An arginine projects from one rim of the binding site on this target, an ATPase with chaperone activity from Betaproteobacteria. Its charged tip lies beside a largely helical surface of leucines, methionines and valines, interspersed with polar side chains. The design set against this surface was a minibinder of 93 residues. All structures and outcomes described here come from computer prediction, and real binding may differ.

Target sequence: MSHDEDLHRDSQVMVPPSFVALYLRPGSSKPTDTRAHIAQRHELCEDMAQMLSEQAATQRAVLSVTEHDVLLRVGRGLLASINVFSPAEARWVLRRLAELLDWPPLPDEALAEEGGAPPA

Starting binder sequence: SERRREEEREEREALLEKLQEMYLELMFEYVTLVWKLRRAIAKIHHEHDHDHDHDSEEEDEELEEEIAEIEMALEMLERMMEIIARMIMELQQ

A model of the two together, with the target as the first chain:
Amino acid sequence: MSHDEDLHRDSQVMVPPSFVALYLRPGSSKPTDTRAHIAQRHELCEDMAQMLSEQAATQRAVLSVTEHDVLLRVGRGLLASINVFSPAEARWVLRRLAELLDWPPLPDEALAEEGGAPPA
Amino acid sequence: SERRREEEREEREALLEKLQEMYLELMFEYVTLVWKLRRAIAKIHHEHDHDHDHDSEEEDEELEEEIAEIEMALEMLERMMEIIARMIMELQQ
Repeated sequence: MSHDEDLHRDSQVMVPPSFVALYLRPGSSKPTDTRAHIAQRHELCEDMAQMLSEQAATQRAVLSVTEHDVLLRVGRGLLASINVFSPAEARWVLRRLAELLDWPPLPDEALAEEGGAPPA
Repeated sequence: SERRREEEREEREALLEKLQEMYLELMFEYVTLVWKLRRAIAKIHHEHDHDHDHDSEEEDEELEEEIAEIEMALEMLERMMEIIARMIMELQQ
């Protein structure tokens, strides 16, 4: 049985250019990690964004909070999870979350200003 | 008096904002734990697909303990989120 050694199956792993860009050296088109590892990280980040989108939509409706407030608070949680996601990955997840929900994305400065004065 | 009503409204709004923040933080923790749970379960499935010696029983026991700890944490988070959601709904009346 010449079986399922079809190379086409590997090509079904679609890592978007926006995610690959997280793993590029400055001024280089060569990734800083293997394609397999980048794809694994993308799967992690996409799974998190998908799961968050389900909860965020429900919680916004129940809590009567704004889309901006949800994204801001989720973004804070993602950036604080340095053991799970790098800062670049966290920002990618947040942008992907907004895309999945069809919500306006947070401007970059919204999270940057937040980091300037954390409450005690 | 009008000053007391204004002070009570401001206190209620501040509490509401704190509760909403807490709820969203717990929601993020909940999602993270579910993701970890799915990964742990997947590891057990992957090991059962390979012919393992007696060492696989020890690895499965460690993963099952991790799964049980996550499930306990999820149950606690669900209860906390339900309580906070009820408090939020009462404040919004």

The binder's first helix lay across the site, with Q20 near target L63 and V65, E21 paired with the rim arginine, R73, and W35 against target L44 and M51 at the far end. Its second helix touched target V62 and L63. Each variant was made from, and compared with, the best design up to that point, called the parent sequence.

## Variant 1: positions 21, 24 and 88

With E21→F and L24→N in the first helix and I88→V in the second, predicted affinity was lower. Binder E21 had formed a salt bridge with target R73, which the uncharged phenylalanine only grazed. Binder L24 had packed against target L63 and R73; asparagine kept R73 but left L63 and hydrogen-bonded to target Q59, while binder Y23 lost its own bond to that glutamine. The valine still reached target L63. Losing a charge pair and a hydrophobic contact could both have mattered, but their effects were not separated. The starting design remained the parent sequence.

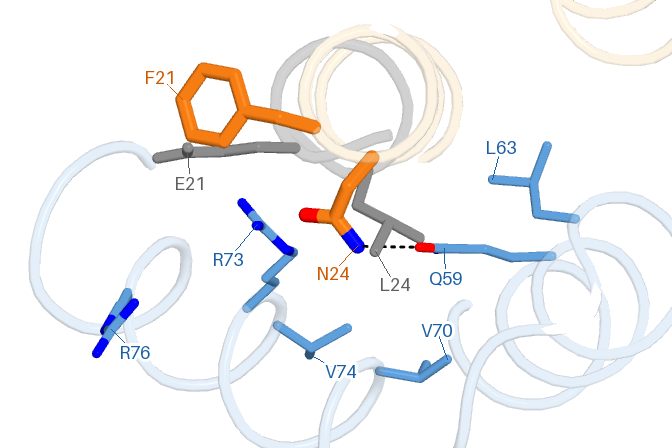
L24→N and E21→F near target Q59, L63 and R73, with old side chains in gray, new ones in orange and target residues in blue. Each close-up shows one of several predicted models, with close polar atoms joined by dashes; the discussion ignores those that don't recur across predictions.

## Variant 2: positions 21, 27 and 38

The combination of E21→A, M27→F and R38→K outperformed the starting design in silico. Binder M27 had packed only on target Q55, whereas the broad phenylalanine ring also reached L52 and Q59. Binder R38 had scarcely met target M51, but lysine formed a salt bridge with target D47. Alanine gave up the salt bridge to target R73, and binder E25, a helical turn away, took it over. Wider packing and an added charge pair plausibly outweighed a few lost contacts at binder V31 and I88, although no single replacement could be credited. All three were carried forward.

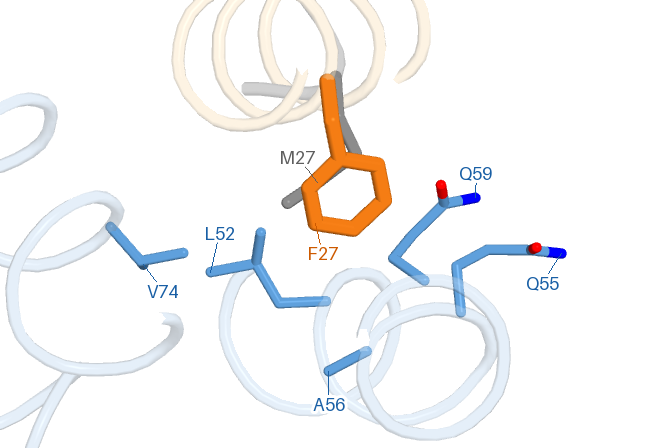
M27→F among target L52, Q55, A56 and Q59.

## Variant 3: position 39

R39→V was predicted to be strongly deleterious. The binder's arginine had packed against target L44 at the end of the site, and the short valine hardly reached it. Binder L24 also lost contact with target V70. Valine has little reach and, being branched close to the backbone, is less comfortable in a helix, though the modest contact changes did not fully explain so large a drop. R39 was retained.

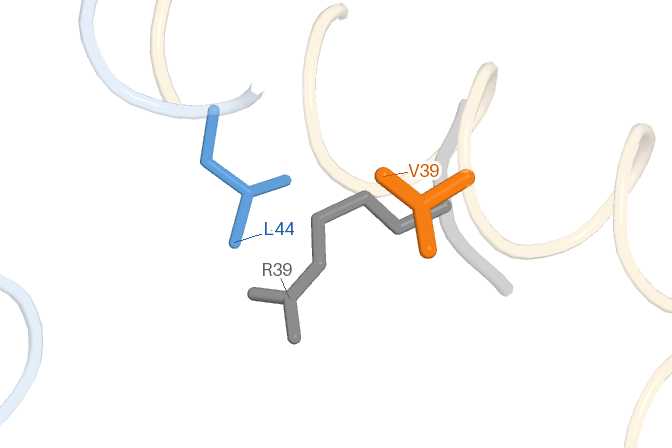
R39→V beside target L44.

## Variant 4: positions 24, 31 and 32

A variant carrying L24→W, V31→M and T32→V scored far below the parent sequence. Tryptophan kept the leucine's contacts with target L63, V70 and R73 and added Q59. Methionine likewise added target Q55, while valine loosened the threonine's contact with target M48. Nearby, however, binder Q20 lost both its hydrogen bond to the backbone of target L63 and its packing on V65, and binder E25 lost its salt bridge. The bulkier side chains may have gained their contacts by displacing useful neighbors. None of the replacements was kept.

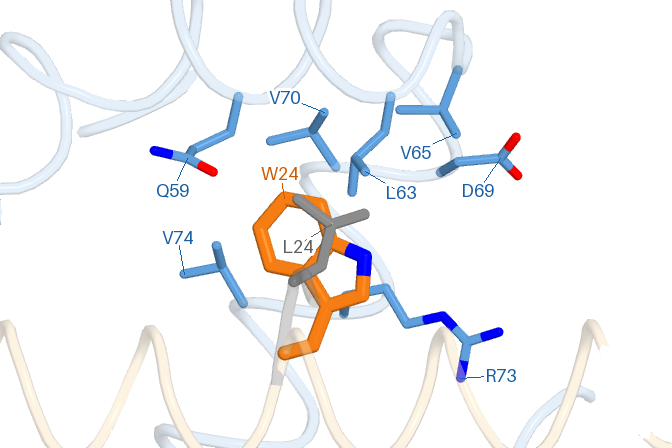
L24→W surrounded by target Q59, L63, V70 and R73.

## Variant 5: position 28

For F28→L, the predicted effect was negative. The binder's phenylalanine had rested on target V74, G77 and L78, where the glycine's lack of a side chain leaves room for a flat ring. Leucine preserved these contacts and added target L52, but the salt bridge from binder E25 to target R73 disappeared. That loss, or a poorer fit of the branched side chain in this pose, may have been responsible. F28 stayed.

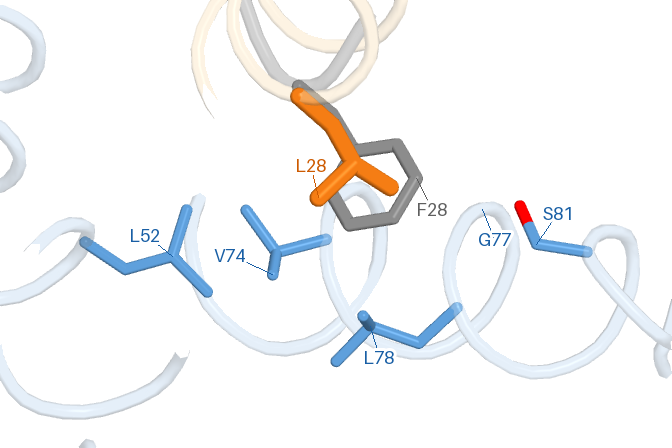
F28→L next to target L52, V74, G77 and L78.

## Variant 6: positions 21, 28 and 38

Predicted affinity was much lower after A21→L, F28→M and K38→M, and the complex could not be modelled with confidence. In the parent sequence, these positions had supplied packing on target R73, a ring over target V74, G77 and L78, and a salt bridge with target D47. Methionine offers neither a ring nor a charge, so two separate anchors may have weakened together. The variant was discarded.

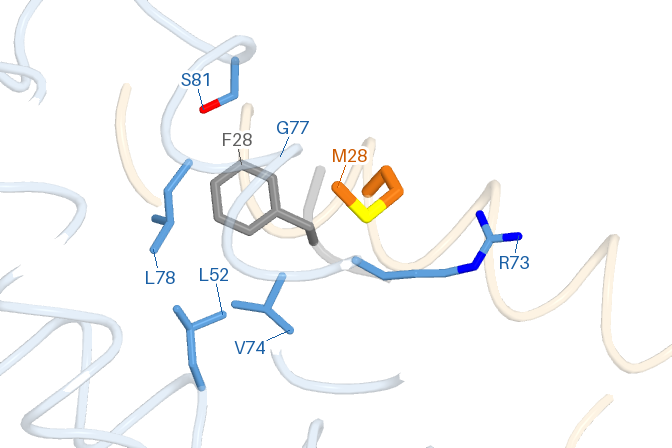
F28→M near target V74, G77 and L78.

## Variant 7: positions 24, 32 and 36

L24→Q, T32→D and K36→F together underperformed severely in silico, again leaving no reliable arrangement of the two chains. Binder L24 had packed on target L63, V70 and R73, T32 had met target M48, and K36 had only brushed target V84. Placing an amide and a negative charge against largely hydrophobic partners would be expected to cost hydration energy, but that explanation could not be checked against new contacts. The parent sequence was unchanged.

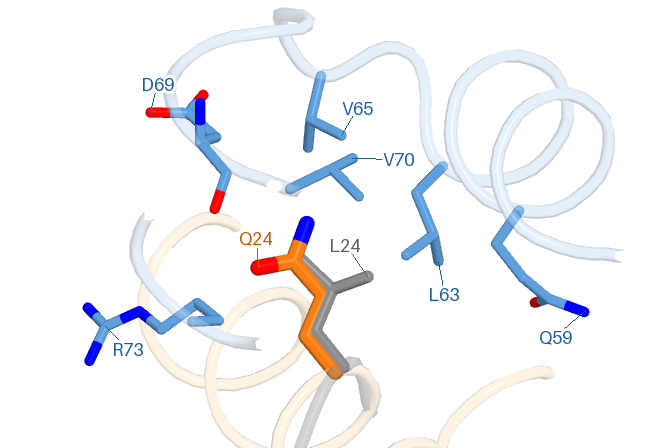
L24→Q near target L63, V70 and R73, with the variant superimposed on the earlier design's pose.

## Variant 8: position 34

The single replacement V34→K was predicted to be beneficial. Binder V34 had packed on target M51, and lysine made only a marginal contact there. Meanwhile, binder F28 and V31 both gained packing on target M48. The benefit was therefore probably indirect: a flexible, helix-favoring residue that can turn toward water may have let the helix settle more closely on the hydrophobic center. K34 entered the parent sequence.

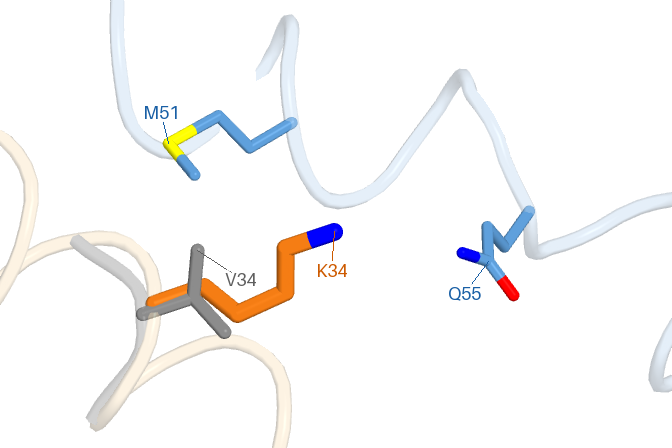
V34→K beside target M51 and Q55.

## Variant 9: position 28

F28→Q was predicted to be roughly neutral. The binder shifted on the target, and in place of the ring's packing on target M48, V74, G77 and L78, glutamine hydrogen-bonded to R73 and lay against R73 and R76. Binder F27 moved onto target V74 and binder Y30 bonded to target Q55, while binder L24 traded target L63 for V65 and V31 lost both target methionines. A different arrangement apparently compensated for the missing ring, so this did not show that glutamine suited the original pocket. F28 was kept.

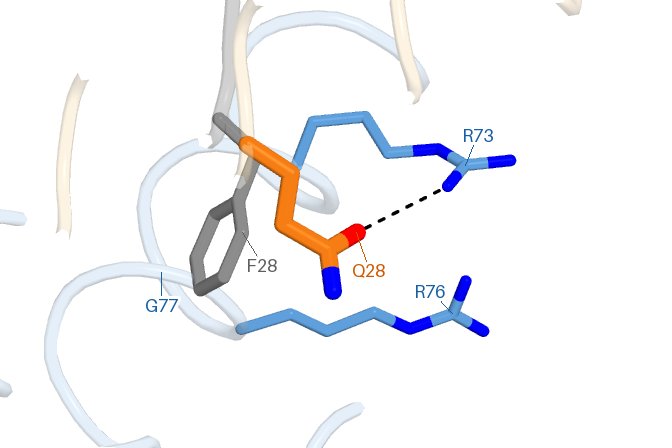
F28→Q near target R73, R76 and G77, with the old binder superimposed on the new pose.

## Variant 10: position 23

The Y23→L variant scored below the parent sequence. Binder Y23 had packed on target Q59 and L63 and hydrogen-bonded to Q59. Leucine, with no polar group, kept only L63. New contacts from binder Q20 to target L63 and from binder Q92 to target S64 evidently did not compensate, suggesting that a purely hydrophobic side chain was a poor match for this partly polar edge. The tyrosine remained.

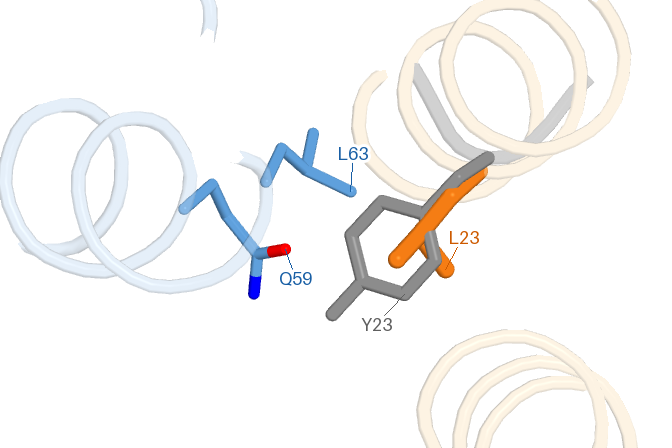
Y23→L alongside target Q59 and L63.

## Variant 11: position 32

With T32→P, the predicted effect was strongly negative, and no dependable complex emerged. Binder T32 had by then only a faint contact with target M48, so lost packing was an unlikely cause. Proline lacks the backbone NH needed for helical hydrogen bonding, and it probably distorted the main binding helix between F28 and W35. It was not adopted.

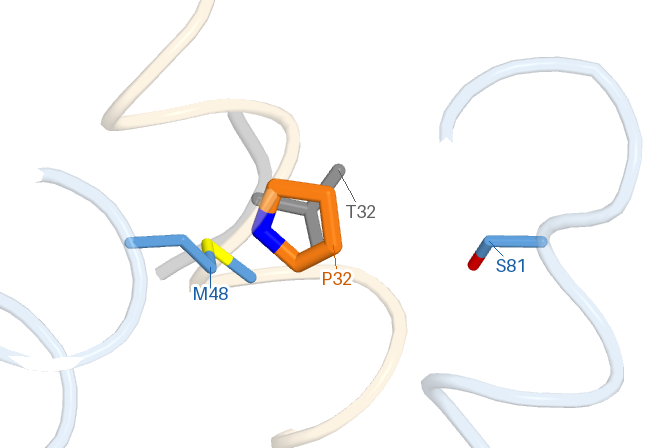
T32→P near target M48 and S81, with the variant overlaid on the earlier design's pose.

## Variant 12: positions 25, 32 and 92

Predicted affinity was higher when E25→D, T32→L and Q92→R were combined. Aspartate maintained the salt bridge with target R73, and leucine turned the threonine's faint contact with target M48 into hydrophobic packing. On the binder's second helix, Q92 had hydrogen-bonded to the backbone of target L63; arginine, longer and richer in donors, bonded to the backbones of both V62 and L63. Binder Y23 lost its packing on target Q59. The gain belonged to the set, and all three replacements were carried forward.

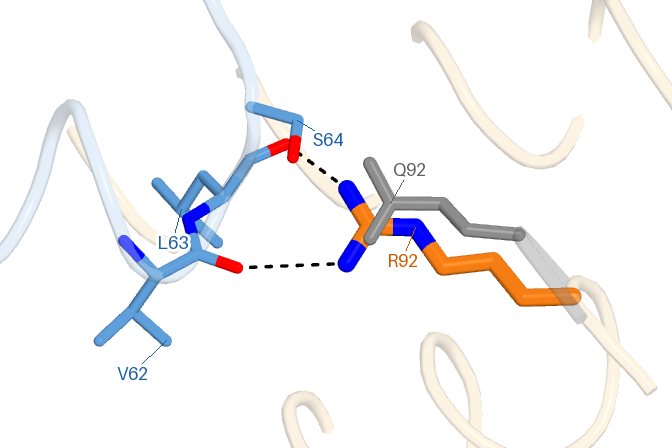
Q92→R beside target V62, L63 and S64.

## Variant 13: positions 27, 32 and 92

F27→K, L32→F and R92→H were jointly predicted to be deleterious. Of the contacts binder F27 had made with target L52, Q55, A56 and Q59, lysine retained only the last. Histidine lost the arginine's backbone hydrogen bonds and found no stable partner. The new phenylalanine at position 32 extended beyond target M48 to S81, V84 and F85, but binder F28 moved off target M48 and G77 toward L52 and A56. Broader packing at one position seemingly failed to offset the losses elsewhere, and the parent sequence stood.

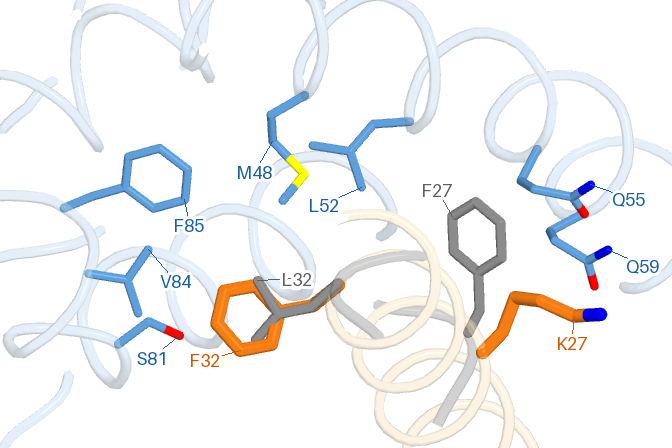
F27→K and L32→F with target M48, L52, Q55, Q59, S81, V84 and F85.

## Variant 14: positions 32, 36 and 39

The replacements L32→K, K36→L and R39→H left predicted affinity essentially unchanged. Lysine at position 32 still packed on target M48 and added a hydrogen bond to target S81, while position 36 remained barely in contact with target V84. Histidine preserved the arginine's packing on target L44 and hydrogen-bonded to D47. Binder F28 and V31 both lost target M48, so the polar gains may have been canceled by looser central packing. The variant was not carried forward.

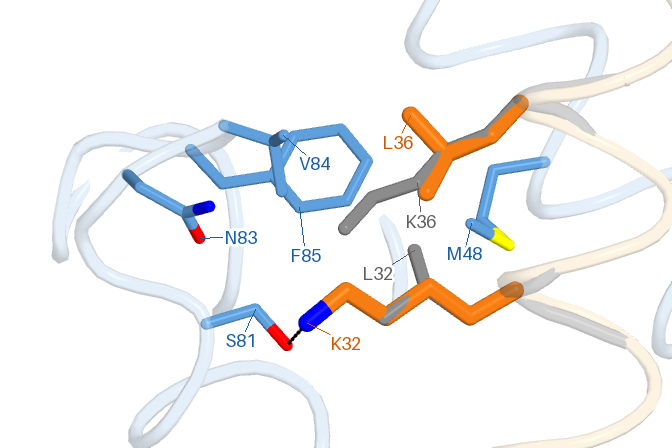
L32→K and K36→L near target M48, S81 and V84.

## Variant 15: positions 23, 28 and 39

A variant with Y23→D, F28→Y and R39→K scored about level with the parent sequence. Aspartate kept contact with target L63 and restored a hydrogen bond to Q59, which binder Y23 no longer made. Tyrosine at position 28 held target M48, G77 and L78, lost V74, and hydrogen-bonded to S81 and the backbone of G77. Lysine stayed on target L44 and added a salt bridge with D47. The new polar contacts brought no net gain, perhaps because they replaced interactions with water. The parent sequence was retained.

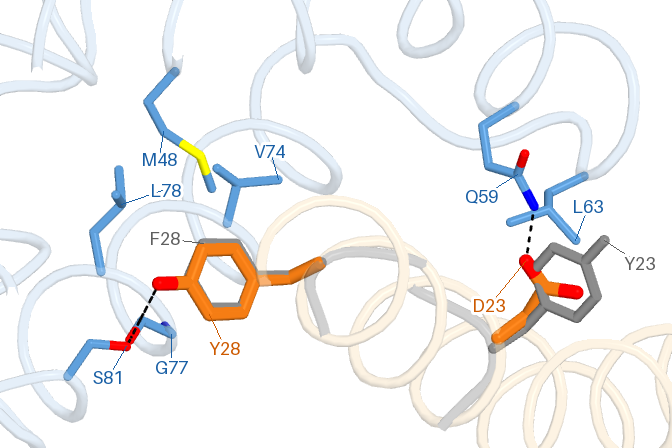
F28→Y and Y23→D among target M48, Q59, L63, G77, L78 and S81.

## Variant 16: position 32

On its own, L32→K was predicted to be neutral. Like leucine, the lysine packed on target M48, presumably through its hydrocarbon stem, and it also hydrogen-bonded to target S81. Binder F28 and V31 again lost M48, which tied that change in variant 14 to this replacement. A hydrogen bond appeared to have been traded evenly for packing, and L32 stayed.

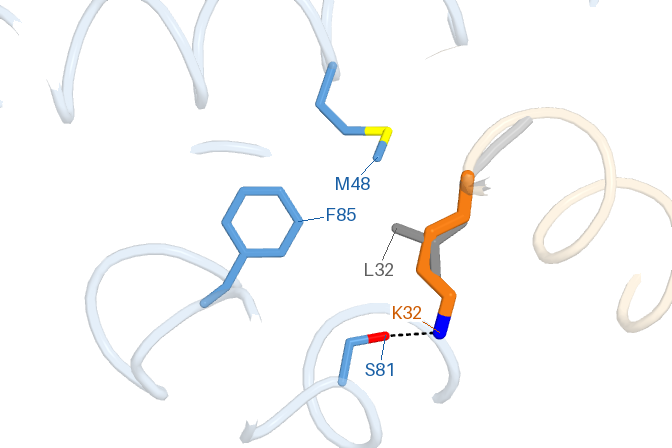
L32→K near target M48, S81 and F85.

## Variant 17: positions 28, 32 and 35

Combining F28→H, L32→K and W35→V gave much lower predicted affinity, with no trustworthy placement of the binder. Binder W35 had hydrogen-bonded to the backbone of target L44 and packed against L44, D47, M48, M51, V84 and F85, a span that valine could not cover. Histidine put a smaller, polar ring where F28 had met target M48, V74, G77 and L78. Since L32→K alone had been neutral, suspicion fell on the loss of the two original aromatics, without distinguishing between them. None was kept.

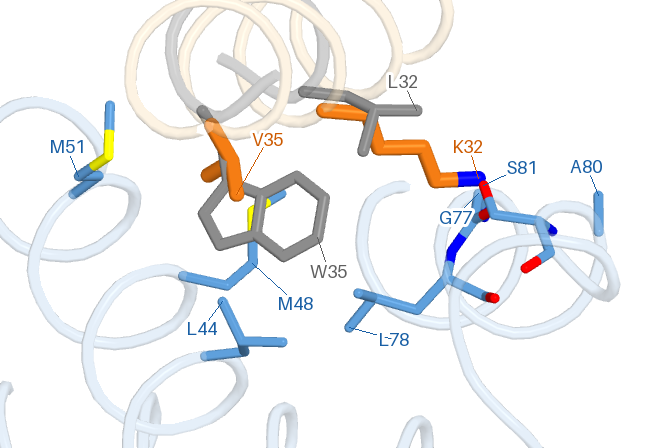
W35→V and L32→K near target L44, M48, M51 and S81, with the variant superimposed on the earlier design's pose.

## The resulting design

The best design was variant 12, which carried E21→A, E25→D, M27→F, T32→L, V34→K, R38→K and Q92→R. It scored far above the starting design, and its interface was predicted with confidence.

Final binder sequence: SERRREEEREEREALLEKLQAMYLDLFFEYVLLKWKLKRAIAKIHHEHDHDHDHDSEEEDEELEEEIAEIEMALEMLERMMEIIARMIMELRQ

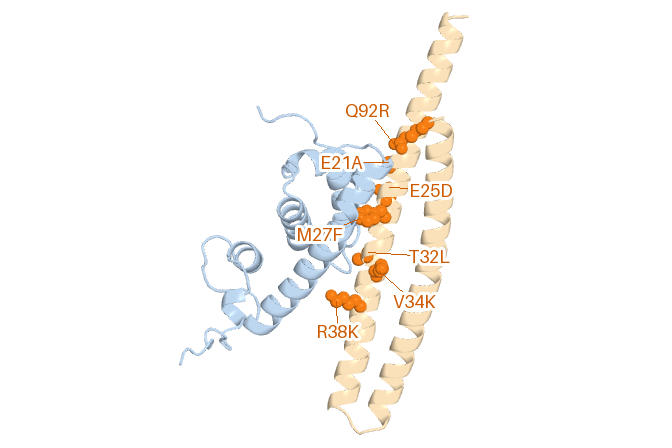
The final complex, with the target in pale blue, the binder in pale orange and side chains that differ from the start as orange spheres.

The predictions favored an unbroken helix presenting a hydrophobic face: binder L24 against target L63, V70 and R73; F27 against L52, Q55, A56 and Q59; F28 over G77 and its neighbors; V31 and L32 around M48; and W35 spanning L44 to F85. Position 32 accepted leucine or lysine, and position 28 accommodated tyrosine in a combined variant, or glutamine with a shifted pose.

Around that face, the favored designs placed an acidic residue at binder position 25 for target R73, lysine at 38 for target D47, and hydrogen-bond donors at 20 and 92 for the target backbone around L63. Position 23 appeared to suit a side chain with a polar group, position 34 did better with lysine than valine, and position 39 seemed to need enough reach to pack on target L44. The predictions argued against proline within the binding helix, valine at 39, and leucine at 23 or 28. Less directly, because the evidence came from combined replacements, they also argued against polar or much bulkier residues at 24 and against giving up the large rings at 27 and 35.